Q: The target is an FHA domain-containing protein from Chloroflexota, with this sequence: MSGKFCPICKNKNKREAGTCKFCGAQLTETHTDRATTTRNTSGLRNIPKNIPESFIDYELIPKNGVALYAAGASKPSYLHIDKELIIGRKEGKSSEKFLDLSDLDSFNLGLSRRHAVIRHVETGYEVIDLSSTNGSWLNNERLVPNKPYKLGSGAQMRFGLLQILIIYHSGLKPGT

The starting minibinder is: SERERRRRRIQQEYLEATNRVMAEFRRKMREARRRGDEEAMRRAVAEFFRKMREEHRKFQREFAAA

Predicted structure:
């Protein structure tokens, strides 16, 4: 089954696609294409080129991993989570896998040093508040400390005042 | 202190603003997924990142000035 690659993000698209489904780049321009694409692009020549760049690159999300976007960051963190990922303001050296959000003014937003953990389990991902000072929320519901809660793709988390969005590929089995 | 009150107000405004950005994003994503509209999903994500960065920069500026 043949398709075509986006010249910008390099993700594979259907051969008849007019716009890359991953980054929004126009795919119907006739420049340097060896195969004549059948779509008439005369109406598309006036489409503005300055569509805002997407910060999500689905190709960068590991097969058994996640994209984590903390509000205010310039880009998501793309992470494979084998077992656990600690979220907080990291102090010192540690062998634990850690999402360190110190650079986001996170102390002033109420983020604890070890605020929460994301666990990779057989049925997906879970979040656990680690008895944080300012609390954790999932989809606007306050978490009971030390209790695991299921995370769906697109879930909204809040640690203190800091919002974090999780995205992972729909239909993939975590843990494989 | 008055400075502490200003800072708590700035934090509250940040929370309210980022909650609005998140709510808008989740609504747009839900609608786009129901339709299978991948381009709308990508646009909702891009808009979400831009707006969250704007609110975060505003927070940093105001909190430092308080």
């Amino acid at each position: 089954m043949s398709g075509k690659f986006c010249p910008i993000c390099k993700n594979k698209n259907k051969r008849e696609a007019g716009t890359c489904k991953f980054c929004g780049a126009q795919l119907t321009e006739t420049h340097t294409d060896r195969a004549t694409t059948t779509r008439n692009t005369s109406g598309l020549r006036n489409i503005p080129k300055n569509i805002p760049e997407s910060f999500i690159d689905y190709e960068l999300i590991p097969k058994n991993g996640v994209a984590l976007y903390a509000a205010g960051a310039s880009k998501p963190s793309y992470l494979h989570i084998d077992k656990e990922l600690i979220i907080g303001r990291k102090e010192g050296k540690s062998s634990e896998k850690f999402l360190d959000l110190s650079d986001l003014d996170s102390f002033n937003l109420g983020l604890s040093r070890r605020h929460a953990v994301i666990r990779h389990v057989e049925t997906g991902y879970e979040v656990i508040d680690l008895s944080s000072t300012n609390g954790s929320w999932l989809n606007n519901e306050r978490l009971v400390p030390n209790k695991p809660y299921k995370l769906g793709s697109g879930a909204q988390m809040r640690f203190g005042l800091l919002q974090i969005l999780i995205i992972y590929h729909s239909g993939l089995k975590p843990g494989t | 202190s008055e400075r502490e009150r200003r800072r708590r107000r700035i934090q509250q405004e940040y929370l309210e603003a980022t909650n609005r950005v998140m709510a808008e994003f989740r609504r747009k994503m839900r609608e786009a997924r129901r339709r299978g509209d991948e381009e709308a999903m990508r646009r909702a994500v891009a808009e979400f990142f831009r707006k969250m960065r704007e609110e975060h920069r505003k927070f940093q500026r105001e909190f430092a000035a308080a």

A: All structures and binding changes here are computed predictions, not experimental observations.

Q: What happens when binder Phe48, in the second helix, goes to Lys?

A: Predicted binding is much weaker. Phe48 rests against the target's Tyr69, whereas Lys only grazes target Leu165. The binder shifts, and its Arg26 loses a hydrogen bond to the backbone of target Gly154. A charged side chain probably suits this aromatic, greasy patch poorly.

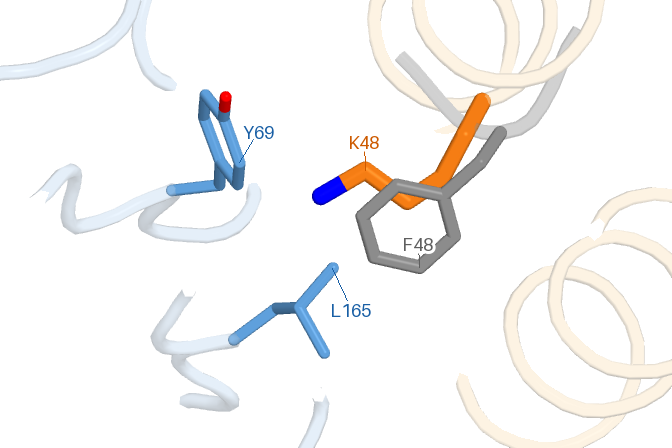
Phe48 to Lys near target Tyr69 and Leu165, with the old side chain gray, the new one orange and target residues blue. In every panel, a dashed line is a polar contact in that particular model; only those that persist from model to model count as bonds in the text.

Q: And Glu38 to Lys, in the same helix?

A: Computed binding is about the same. Glu38 has no lasting target contact, while Lys reaches the target's Glu53. The binder moves and its Arg26 gains a hydrogen bond to target Gln156, but with no net benefit, so Glu38 stays.

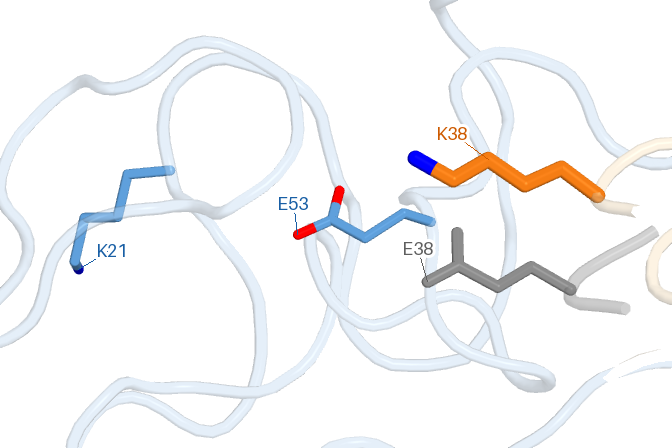
Glu38 to Lys, with target Lys21 and Glu53.

Q: What does binder Arg53 to His do?

A: Computed binding goes down. Arg53 lies along the target loop of Gly72, Ala73 and Ser74, and the shorter His merely brushes Gly72. The binder also shifts, taking its Phe49 off target Pro76.

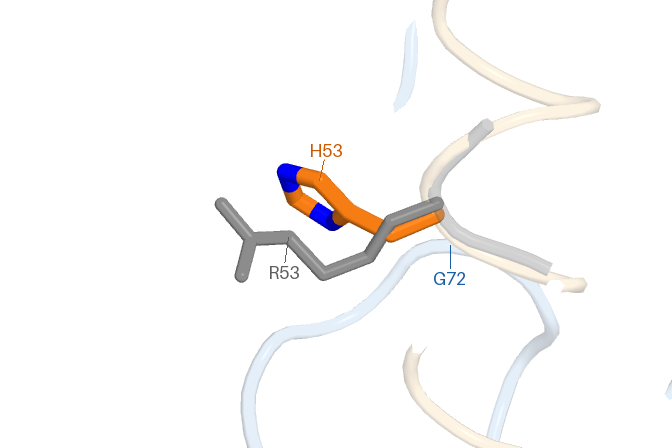
Arg53 to His near target Gly72, with the old binder overlaid on the new pose.

Q: How does binder Met52 to Arg fare?

A: Predicted binding is far weaker. Met52, in the second helix, sits against the target's Ala71. The Arg variant cannot be placed reliably, so its contacts are uncertain, though a bulky charge plausibly fits badly on this nonpolar spot.

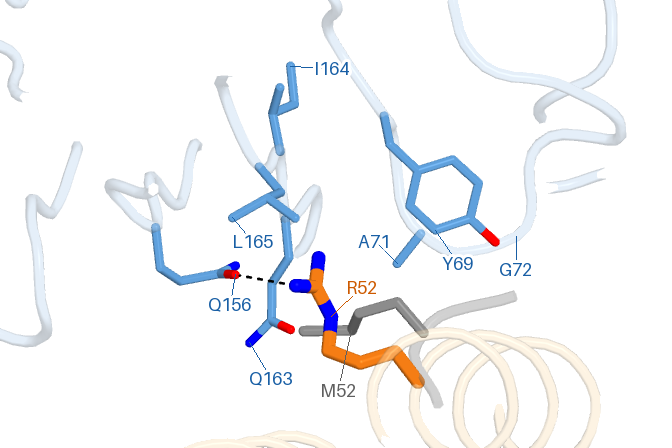
Met52 to Arg, with target residues including Tyr69, Ala71 and Leu165.

Q: What about binder Arg42 to Lys?

A: Computed binding hardly moves. Neither side chain holds a persistent contact with the target from this second-helix position, and the positive charge is preserved. The parent sequence keeps Arg.

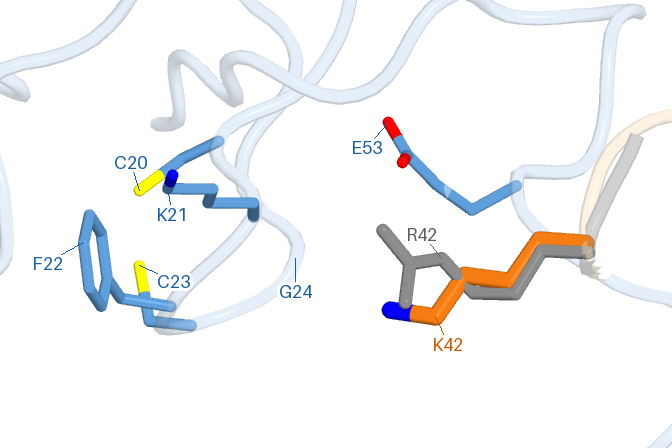
Arg42 to Lys, with target Cys20 through Gly24 and Glu53.

Q: In the first helix, what comes of Tyr14 to Met?

A: Computed binding drops sharply. Tyr14 touches the target's Leu109 and Leu161, and Met keeps only Leu109. The binder repositions, bringing its Thr18 against target Gln163 but pulling its Arg53 off target Ala73 and Ser74. That wider movement may matter more than the lost leucine contact.

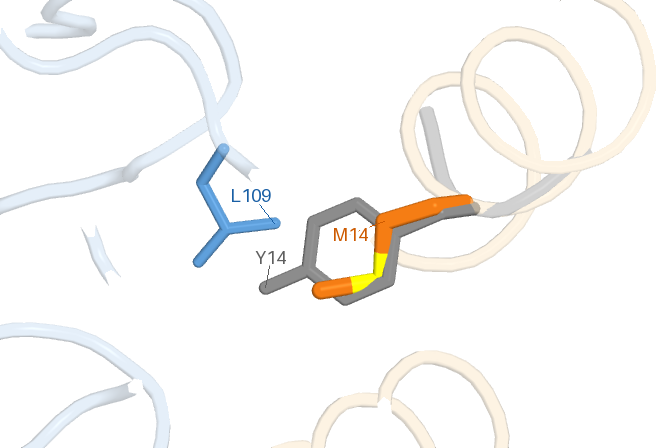
Tyr14 to Met near target Leu109, with the old binder overlaid on the new pose.

Q: And Phe63 to Pro, near the end of the second helix?

A: Predicted binding is much weaker. Phe63 leans on the target's Asn108, while Pro makes no sustained contact and the pose changes. Proline also lacks the backbone NH that a helix uses for hydrogen bonding, so local distortion may add to the cost.

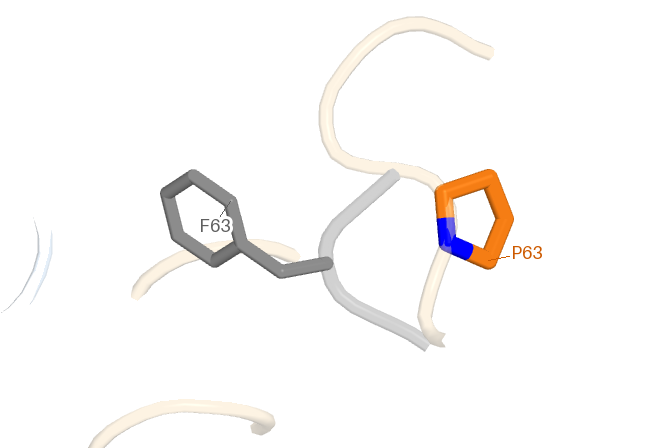
Phe63 to Pro, with the old binder overlaid on the new pose and no target residue close enough to draw.

Q: What if binder Glu38 goes to Phe?

A: Predicted binding is essentially unchanged. Unlike Glu, the ring meets the target's Ala25 and Phe55, and in the shifted pose binder Arg26 again hydrogen-bonds to target Gln156. New contacts evidently need not bring a gain, and the mutation is left behind.

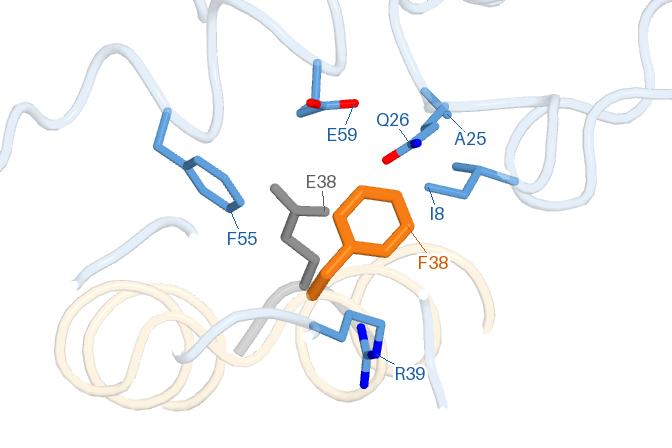
Glu38 to Phe, with target residues including Ala25 and Phe55 and the old binder overlaid on the new pose.

Q: What does Met22 to Phe do in the first helix?

A: Computed binding goes up, and this variant becomes the parent sequence. Met22 touches the target's Gln156 and Gln163, and Phe extends that reach to Ile164 and Leu165. The broad ring likely covers these strands more fully. As the binder settles, its Thr18 meets target Gln163 and its Asn19 hydrogen-bonds to target Gln156, although its Arg26 lets go of the target's Gly154 backbone.

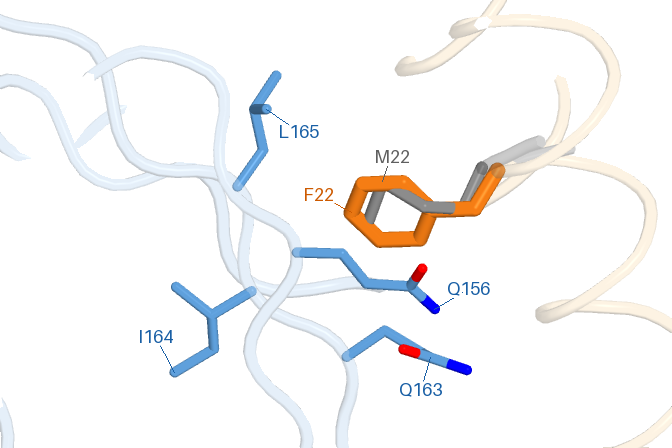
Met22 to Phe, with target Gln156, Gln163, Ile164 and Leu165.

Q: And Gln11 to Phe, in that same helix?

A: Predicted binding is far weaker. Gln11 touches the target's Leu161 and hydrogen-bonds to the backbone of its Asn108, and Phe keeps only the Leu161 contact. In the altered pose, binder Arg33, Arg42 and Val45 find new partners, but binder Tyr14 leaves both target leucines and Thr18 leaves target Gln163. The ring seems to unseat this stretch of helix.

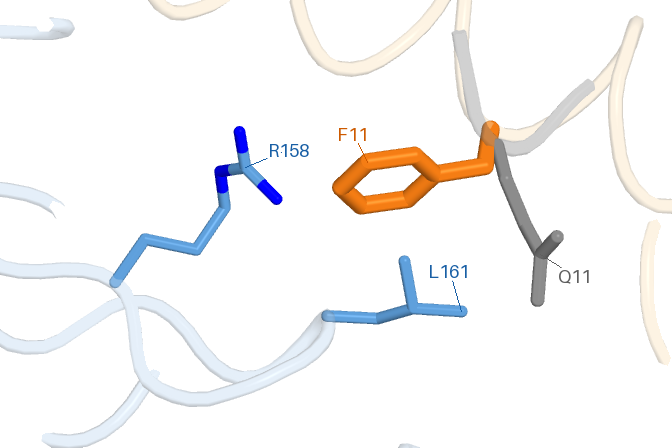
Gln11 to Phe near target Arg158 and Leu161, with the old binder overlaid on the new pose.

Q: How does binder Arg53 to Leu compare?

A: Computed binding holds about level, and Arg stays. Leu keeps the target's Gly72 but gives up Ala73 and Ser74, so those contacts look dispensable. The penalty with His, on the earlier parent sequence, may instead reflect its poorer contact with Gly72 or the accompanying shift.

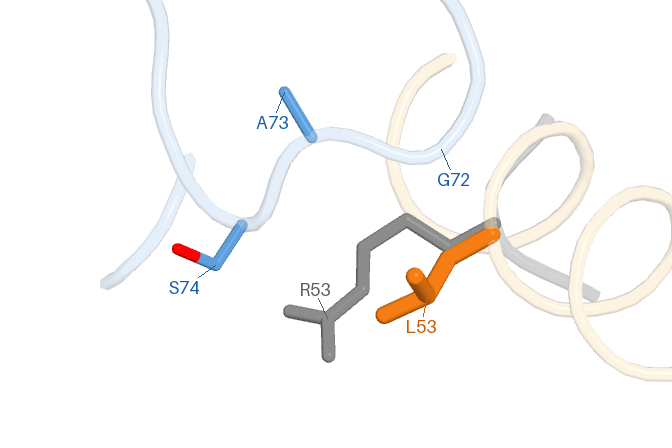
Arg53 to Leu, with target Gly72, Ala73 and Ser74.

Q: What about Val45 to Phe, in the second helix?

A: Predicted binding is stronger, and the mutation joins Phe22 in the parent sequence. Val45 reaches only the target's Ile56, while Phe also meets Phe55 and Tyr58, apparently filling out an aromatic cluster. The binder adjusts so that its Arg42 touches target Phe55, its Phe49 touches target Glu53, and its Ala46 forms a backbone-to-backbone hydrogen bond with target Ser54.

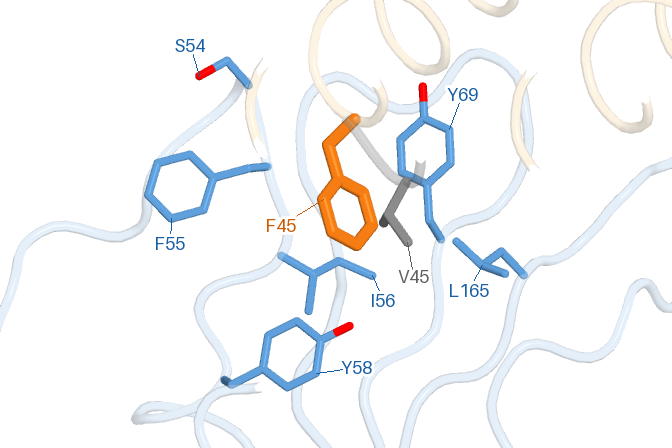
Val45 to Phe, with target residues including Phe55, Ile56 and Tyr58.

Q: What follows from binder His56 to Asp?

A: Computed binding goes down. His56, in the second helix, contacts the target's Gly72 and Leu104 and hydrogen-bonds to the Leu104 backbone. Asp retains only Gly72, and binder Phe49 loses target Glu53. A short, negative side chain probably cannot replace the ring's surface or its hydrogen bond.

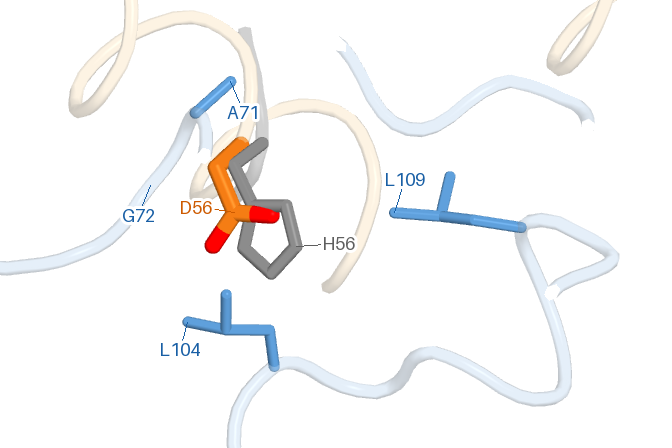
His56 to Asp, with target Ala71, Gly72, Leu104 and Leu109.

Q: And Phe59 to His, a turn farther along?

A: There is little change in predicted binding, and Phe stays. Phe59 touches the target's Asn108 and Leu109, and His keeps Leu109. Binder Gln11 also loses its hydrogen bond to the target's Asn108 backbone, suggesting that this bond alone does not explain the Gln11 to Phe result.

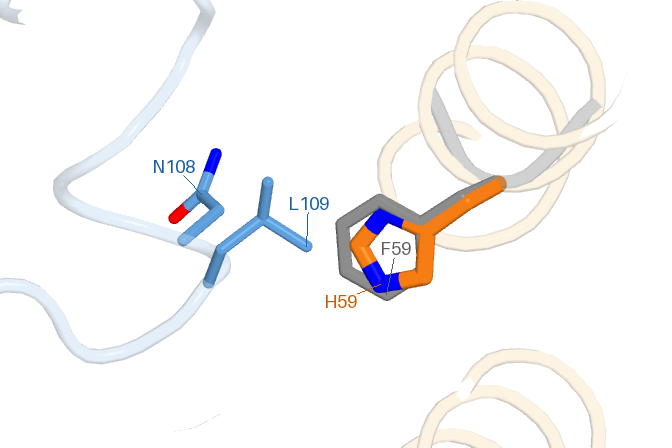
Phe59 to His near target Asn108 and Leu109, with the old binder overlaid on the new pose.

Q: What does binder Phe45 to Ile do?

A: Predicted binding is weaker. Like Val, Ile reaches the target's Ile56 but misses Phe55 and Tyr58. The contacts that binder Arg42, Ala46 and Phe49 gained with the ring also disappear. Being hydrophobic seems insufficient here without Phe's reach and flat face.

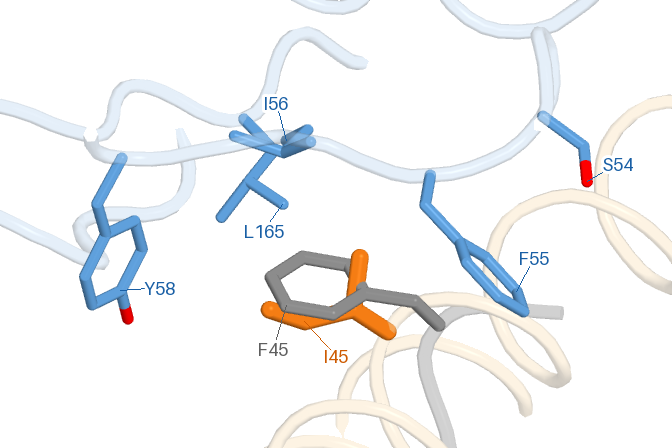
Phe45 to Ile, with target residues including Phe55, Ile56 and Tyr58.

Q: How about binder Tyr14 to Ile?

A: Computed binding stays about the same, so Tyr is retained. Ile keeps the target's Leu109 and loses Leu161, while binder Arg33 gains a hydrogen bond to target Tyr58. Met loses the same leucine on an earlier parent sequence at far greater cost, so the local contacts do not explain the difference.

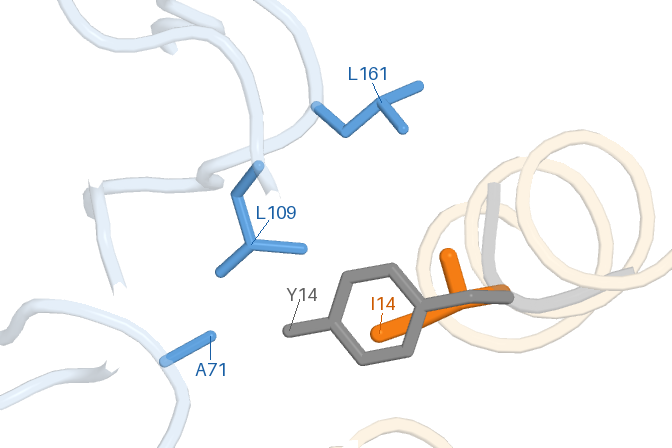
Tyr14 to Ile, with target Ala71, Leu109 and Leu161.

Q: And binder Met52 to Lys?

A: Computed binding goes down steeply. In this parent sequence Met52 nestles against the target's Tyr69 and Ala71, which Lys trades for a hydrogen bond to the backbone of target Ala70. The binder shifts, and its Tyr14, Thr18 and Phe22 lose target Leu161, Gln163 and Ile164, respectively. Together with the Arg variant, this suggests the site rejects positive charge.

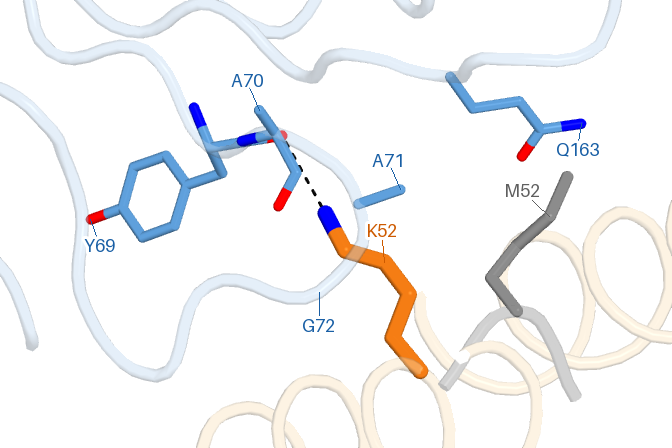
Met52 to Lys, with target Tyr69 through Gly72 and Gln163.

Q: Which design comes out best overall?

A: The one carrying Met22 to Phe and Val45 to Phe. Its predicted binding is much stronger than the starting design's, and its interface is modelled with confidence.

Its sequence is: SERERRRRRIQQEYLEATNRVFAEFRRKMREARRRGDEEAMRRAFAEFFRKMREEHRKFQREFAAA

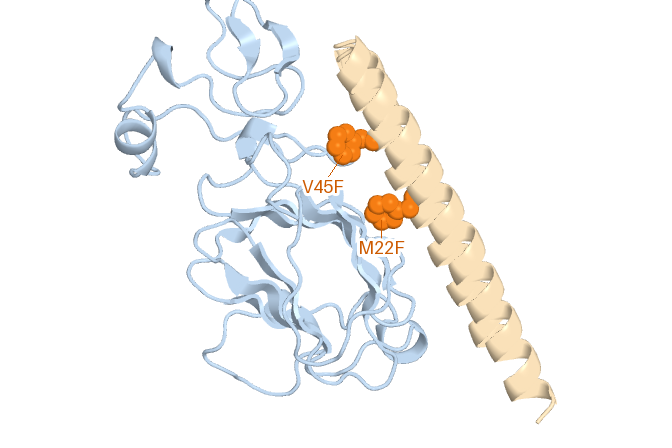
The final complex, with the target pale blue, the binder pale orange and the side chains that differ from the start as orange spheres.

Q: What does this target want from a binder?

A: The predictions favor a nonpolar, largely aromatic face across both helices. Binder Phe22 covers the target's strands at Gln156 and Gln163 through Leu165, and binder Phe45 meets target Phe55, Ile56 and Tyr58. Binder Phe48 and Met52 supply uncharged surface around target Tyr69, Ala71 and Leu165.

Around that core, the predictions favor keeping binder Gln11 and Phe63 by target Asn108, and binder His56 with its hydrogen bond to target Leu104. Binder position 14 accepts Tyr or Ile, 53 accepts Arg or Leu, and 59 accepts Phe or His, while the mutations tried at 38 and 42 matter little.

They argue against positive charge at binder positions 48 and 52, smaller branched side chains at 45, Asp at 56, His at 53, Met at 14, Phe at 11 and Pro at 63.